# A nanobody against a SnoaL-like protein

Our target is a SnoaL-like domain-containing protein from Pseudomonadota, possibly one domain of a longer chain. The site is a patch where a short helix runs into a loop, beside a strand. The binder is a nanobody of 118 residues. Every structure here is predicted, and every verdict on binding is computed from those structures, not measured.

Target sequence: MENKEILRRALTSLFEDYRGRDSEFMNYFSPDYHQWANGQDTDLGGLIEHFDKLQEIRPDRKIEFIDIVSDGDIVFDQHVVTATLSETKKIQVDVFAKWIIRNGLIVRCEELTRHRDQGPE

Starting nanobody: QVKLEESGGGLVQAGGSLRLSCAASGRTSSIIMSGWFRQTPGKERELVAAILVDDGSTHYADSVKGRFTISRDNAKSTVYLQMNSLKPEDTAVYYCAARSRETVEAYWGPGTQVTVSS

Numbering is sequential along each chain, without an antibody scheme. At the outset, the nanobody's CDR1 rests on target M26, P31 and L105, CDR2 covers P31 and D32, and CDR3 lies along N27 and Y28. We make each change in the nanobody and compare the candidate with the template, our best design so far.

## The target's P31 loop and N27 helix

We begin in CDR2 with L52P, where the leucine lies against target P31. This is predicted to destabilize the complex, and no reliable pose emerges. Proline probably offers less reach and constrains the loop's backbone. We keep leucine.

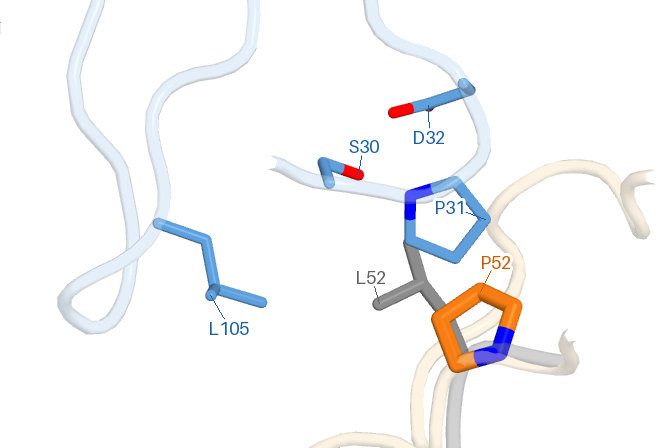
L52P laid onto the template's pose near target P31 and D32, with the old side chain gray, the new one orange and target residues blue. These views use one predicted model apiece and draw its polar contacts as dashes; the discussion ignores those that don't recur across predictions.

Now take E105P in CDR3, whose glutamate only grazes target N27. The change is predicted to improve binding and enters the template. Proline makes the same faint contact, so the benefit may come from stiffening the loop or removing a negative charge near an acidic surface.

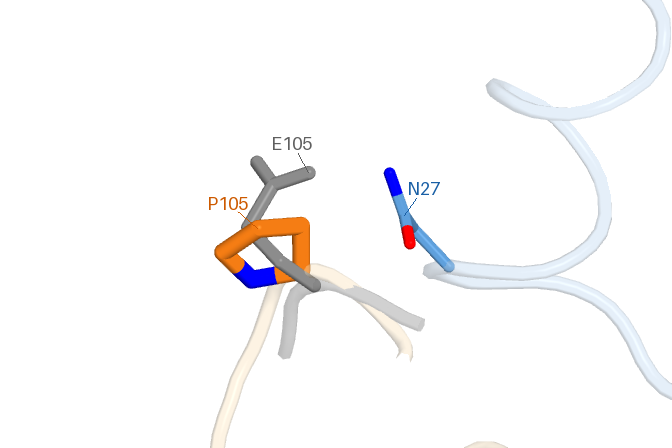
E105P beside target N27.

Next comes S57A+V104I. The CDR2 serine brushes target D32, and the CDR3 valine sits on N27 and Y28. The pair is superior by the score, and we carry both forward. Alanine now rests against D32, while isoleucine keeps the valine's partners. Elsewhere, binder E44 reaches target G20, and binder D54 loses a hydrogen bond to N103. Closer packing may explain the gain, but we cannot assign it to either change.

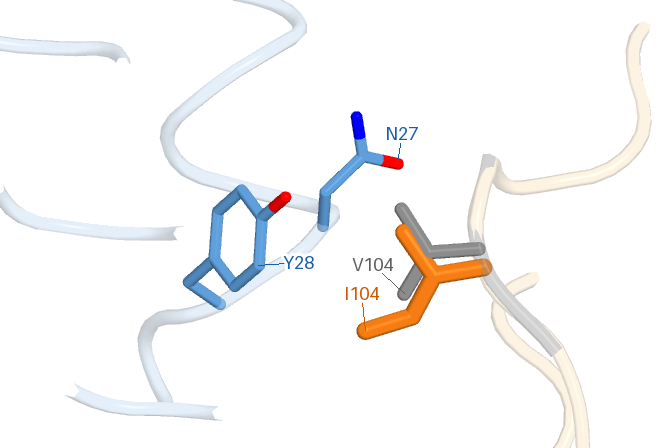
V104I with target N27 and Y28.

What about L52V+T58R? Both CDR2 residues face target P31, leucine firmly and threonine marginally. This candidate is predicted to impair binding. Valine still meets P31, arginine finds no lasting partner, and several contacts disappear, including binder H59 with target L44 and binder R99 with target L105. The nanobody may be seated less snugly, so the template stands.

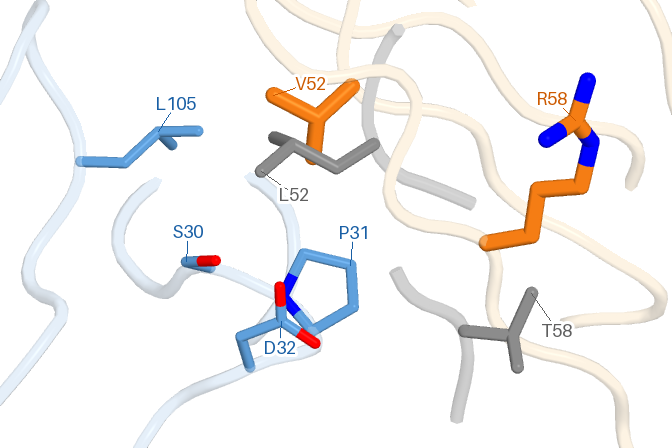
L52V+T58R near target S30, P31 and D32.

In A57R+A106T, we replace the alanine resting on target D32 and the CDR3 alanine whose backbone hydrogen-bonds to N27. The pair is predicted to be severely damaging, with no trustworthy pose. Arginine beside an aspartate sounds attractive, but either larger side chain could crowd a close approach.

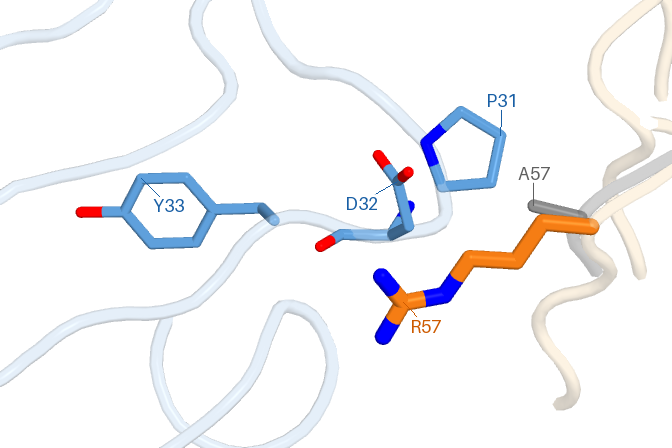
A57R laid onto the template's pose near target P31, D32 and Y33.

Staying with CDR2, consider A50I+H59N. Both original residues contact target P31, and the histidine also reaches L44. This is predicted to destabilize the complex greatly, and the pose becomes uncertain. Isoleucine may overfill the space beside P31, or asparagine may fail to replace the ring's broad surface.

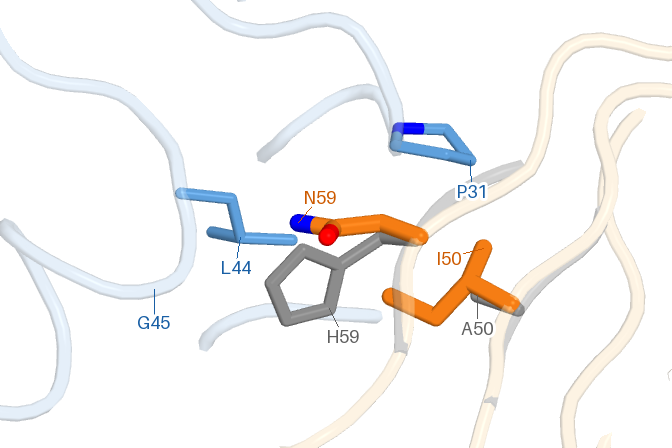
A50I+H59N laid onto the template's pose near target P31, L44 and G45.

## CDR3 and neighbouring CDR1

Our next candidate is S34A+R99D. The CDR1 serine skims target M26. The CDR3 arginine hydrogen-bonds to the backbone of target N27 and G104 and lies against L105. The candidate is far inferior by the score and has no dependable pose. Aspartate is short and cannot donate hydrogen bonds to backbone carbonyls, which makes it the likelier cause, though the pairing leaves that open.

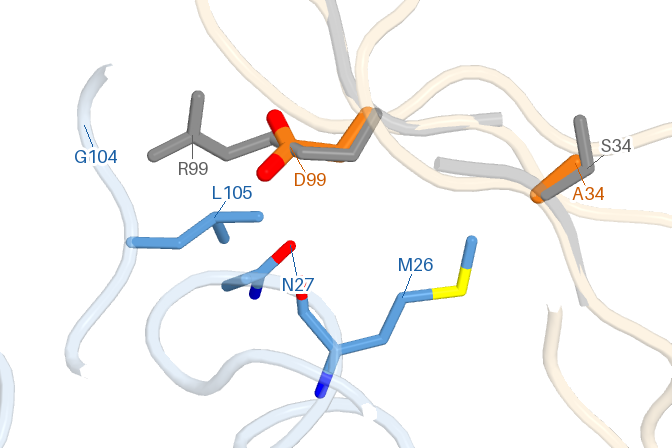
S34A+R99D laid onto the template's pose near target M26, N27, G104 and L105.

S34N+I104P changes that same serine near target M26, together with the isoleucine on N27 and Y28. It is predicted to impair binding. Asparagine still hardly meets M26. Proline touches target M1 and Y28 but gives up N27, while binder R99 picks up M26. Less cover over N27, or a distorted CDR3, could be responsible.

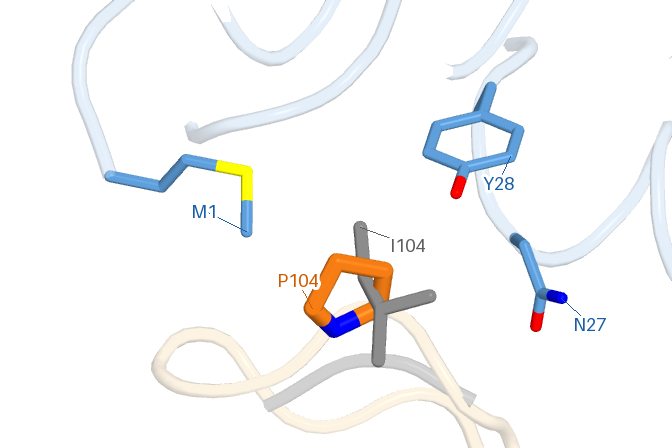
I104P with target M1, N27 and Y28.

Then we try R101N+I104L. This CDR3 arginine has no consistent target partner, and the isoleucine again starts on N27 and Y28. The pair is predicted to stabilize the complex and becomes the template. Leucine covers target M1 as well as N27 and Y28, and asparagine lightly touches N103.

The framework contacts shift too. Binder R45 gains a backbone hydrogen bond to target R19 and a salt bridge with E24, while contacts with target G20, D22 and S23 go. Leucine's shape may allow a better seating, though both changes share the result.

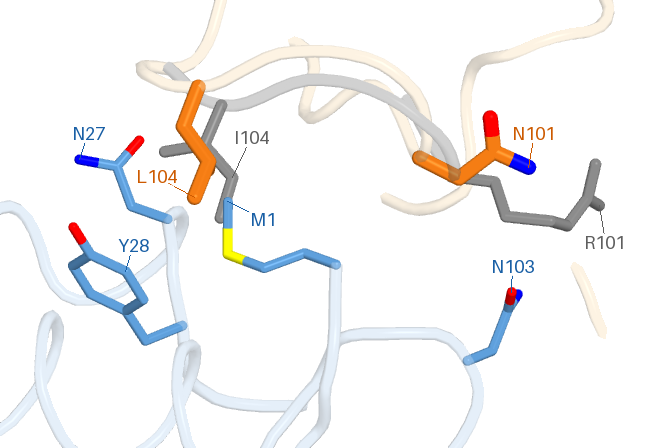
R101N+I104L with target M1, N27, Y28 and N103.

## The face around target M26 and P31

M33Y tests the CDR1 methionine that spans target M26, P31 and L105. The change is predicted to be very damaging. Yet tyrosine keeps all three contacts and adds hydrogen bonds to the backbone of M26 and F29. The cost may lie farther away: binder R45 loses both its polar links, and binder A57 leaves D32. Perhaps the rigid ring fits only by shifting the nanobody.

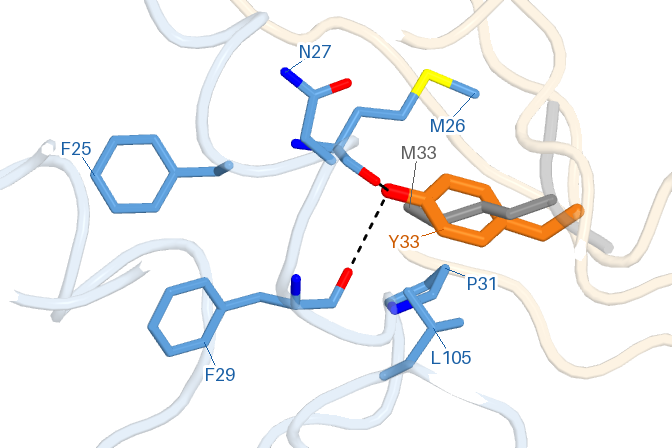
M33Y with target M26, F29, P31 and L105.

With L52W, we return to the leucine on target P31. This is predicted to impair binding sharply, leaving no credible pose. Tryptophan is probably too bulky here. Alongside the proline and valine candidates, it suggests a space that suits leucine's size and shape.

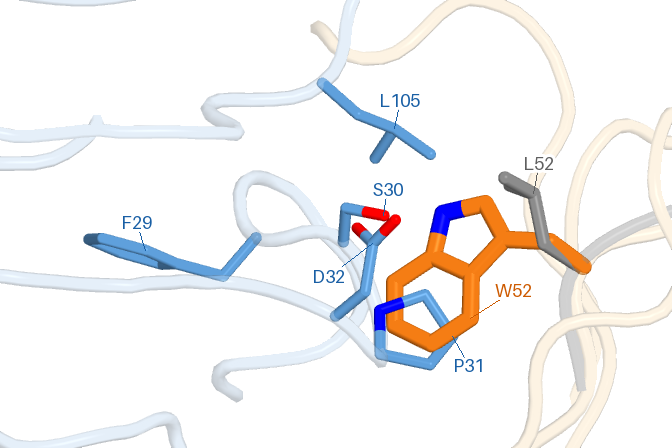
L52W laid onto the template's pose near target S30, P31 and D32.

Now consider I51V+R99M. The CDR2 isoleucine scarcely reaches target P31. The arginine lies across target M26, N27 and L105 and bonds to the backbone of N27 and G104. The pair is predicted to destabilize the complex badly, and its placement is unresolved. Methionine keeps a long, greasy chain but, like aspartate, lacks arginine's hydrogen-bond donors. That shared loss is a plausible explanation, although neither replacement is tested alone.

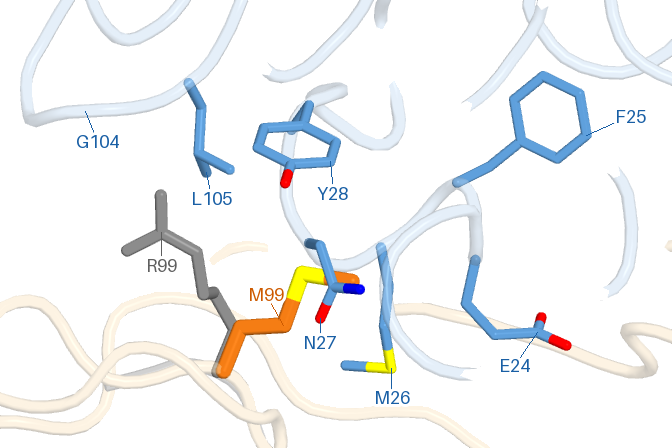
R99M laid onto the template's pose near target M26, N27, G104 and L105.

G35L+A106S changes a CDR1 glycine at the edge of target M26 and the alanine whose backbone bonds to N27. The result is much inferior by the score, again without a reliable pose. Leucine may not fit where there is only glycine's hydrogen. Serine is a modest change, but this is a second candidate to suffer with a hydroxyl at 106, so we cannot clear it.

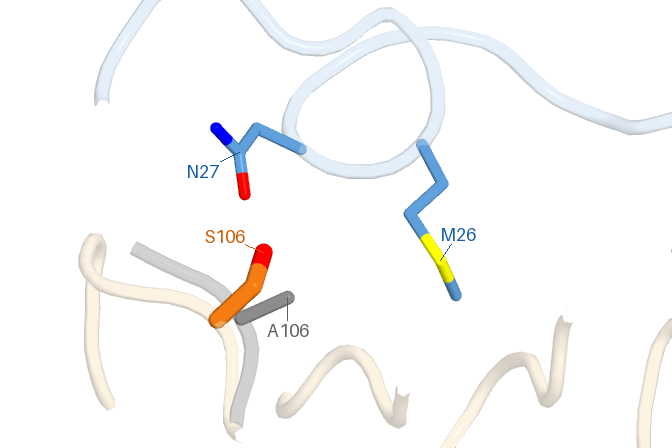
A106S laid onto the template's pose near target M26 and N27.

## CDR1 and the rim of the interface

In M33Q+P105Y, the methionine starts on target M26, P31 and L105, and the proline, in this template, rests on target R21. The combination is predicted to impair binding. Glutamine hydrogen-bonds to the backbone of M26 and F29 and keeps its packing on M26 and L105, but releases P31. Tyrosine merely brushes N27, and binder E44 and R45 lose their hold on target R19 and E24. Those losses at the rim may outweigh the new bonds.

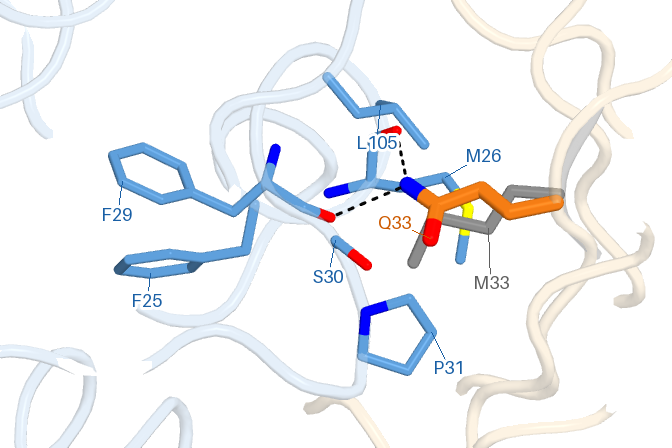
M33Q with target M26, F29, P31 and L105.

S34K changes only the serine that skims target M26. It is predicted to destabilize the complex. Lysine hardly touches M26 either, and the same links from binder E44 and R45 vanish. The effect seems indirect, and the local contacts do not explain it.

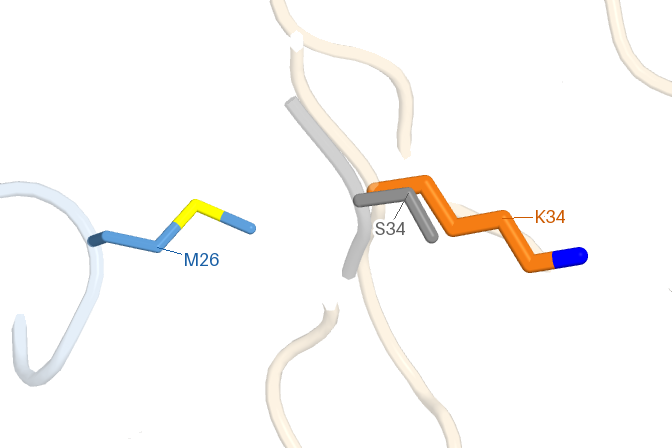
S34K beside target M26.

Next is M33Q+D55T. We again replace the methionine on target M26, P31 and L105, now with a CDR2 aspartate that sits close to the like-charged target D32. This pair is predicted to be advantageous, and we adopt both changes. Glutamine again bonds to the backbone of M26 and F29, and threonine has no regular target contact. Binder F37 gains target E24, binder A97 leaves M26, and the R45 links survive.

Removing the charge repulsion probably helps. Since glutamine appears in both an inferior and a superior candidate, its partner change matters, and its own contribution remains unknown.

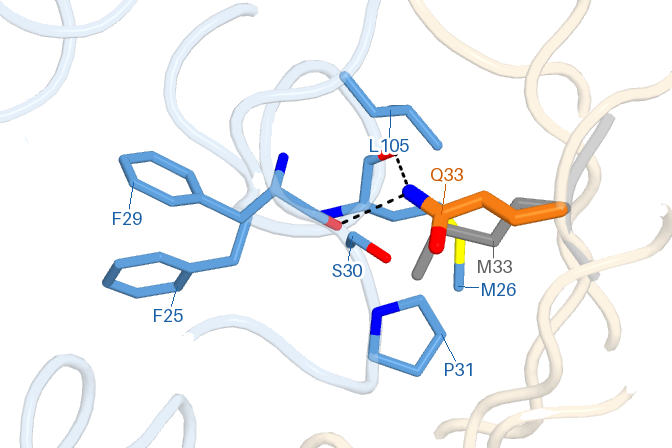
M33Q with target F25, M26, F29 and L105.

S34H+I51R changes two residues with only glancing contacts, to target M26 and P31 respectively. It is predicted to be tolerated, scoring about level with the template, which we retain. Both new side chains stay marginal, perhaps because they point away from the interface. Binder Q33 gains P31 and A97 regains M26, while binder L47 loses target I48.

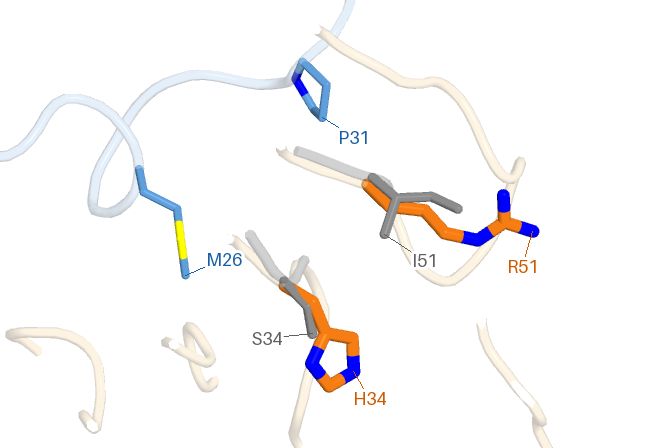
S34H+I51R near target M26 and P31.

For A57S+P105R, the starting contacts are alanine on target D32 and proline on R21. The pair is predicted to impair binding severely. Serine does form a hydrogen bond to D32, but arginine only grazes N27, binder F37 leaves E24, and R45 loses both links. As with tyrosine at 105, losing proline may loosen this rim, and a positive charge near target R21 could add to the cost.

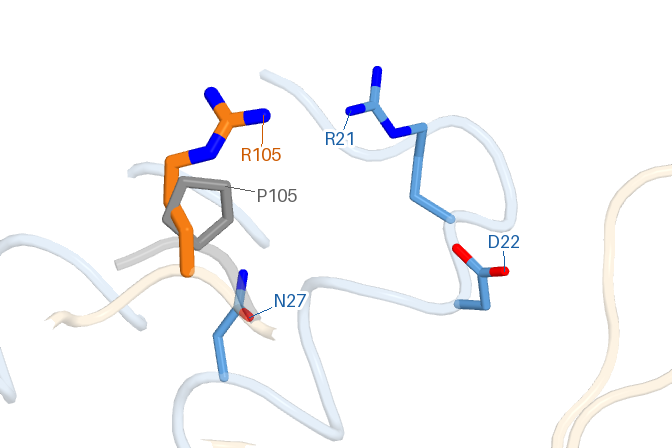
P105R near target R21, D22 and N27.

L52Y+L104F puts aromatic rings in place of two leucines, one on target P31 and the other on M1, N27 and Y28. This is predicted to be highly damaging, with no convincing pose. Tyrosine may crowd position 52 as tryptophan appears to, so we learn little about phenylalanine at 104.

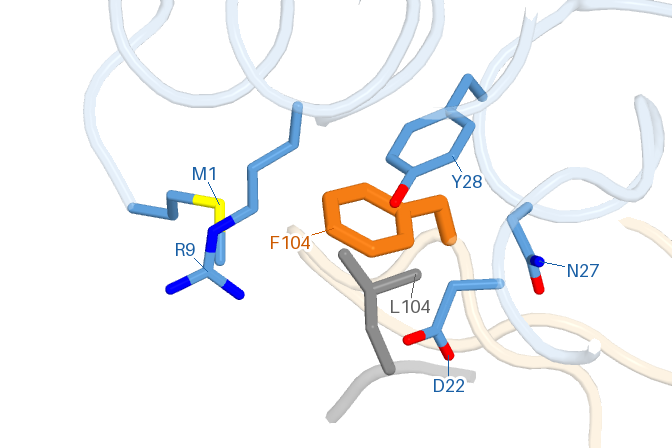
L104F laid onto the template's pose near target M1, N27 and Y28.

## The whole interface

Our best design is the template that emerges from M33Q+D55T. Relative to the start, it carries M33Q+D55T+S57A+R101N+V104L+E105P. It is far superior by the score, and its interface is predicted with confidence.

Final nanobody: QVKLEESGGGLVQAGGSLRLSCAASGRTSSIIQSGWFRQTPGKERELVAAILVDTGATHYADSVKGRFTISRDNAKSTVYLQMNSLKPEDTAVYYCAARSNETLPAYWGPGTQVTVSS

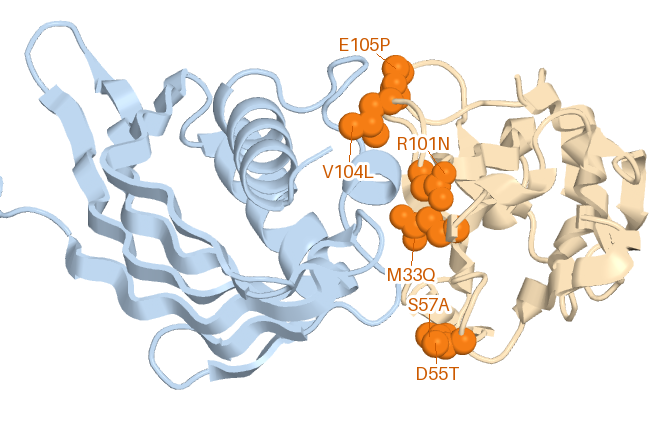
The final complex, with the target pale blue, the nanobody pale orange and side chains that differ from the start as orange spheres.

So what does this target want? Along its M26–Y28 helix, the predictions favor a mix of packing and backbone hydrogen bonds. Binder R99 supplies a long side chain with donors for target N27 and G104. Leucine at 104 covers target M1, N27 and Y28, followed by proline at 105 and a small alanine at 106. At binder position 33, a flexible methionine or glutamine suits target M26 and L105 better than tyrosine does.

Around target P31, the predictions favor keeping binder A50, L52 and H59, with alanine at 57 and an uncharged residue at 55 near D32. At the rim, they favor preserving binder R45's links to target R19 and E24. Many of these preferences rest on paired changes and remain tentative.

The things to avoid, by these predictions, are proline or a large aromatic at 52, loss of arginine at 99, lysine at 34 and, less certainly, added bulk at 35, 50, 57 or 106. A new hydrogen bond is not enough for a predicted gain when contacts elsewhere are lost with it.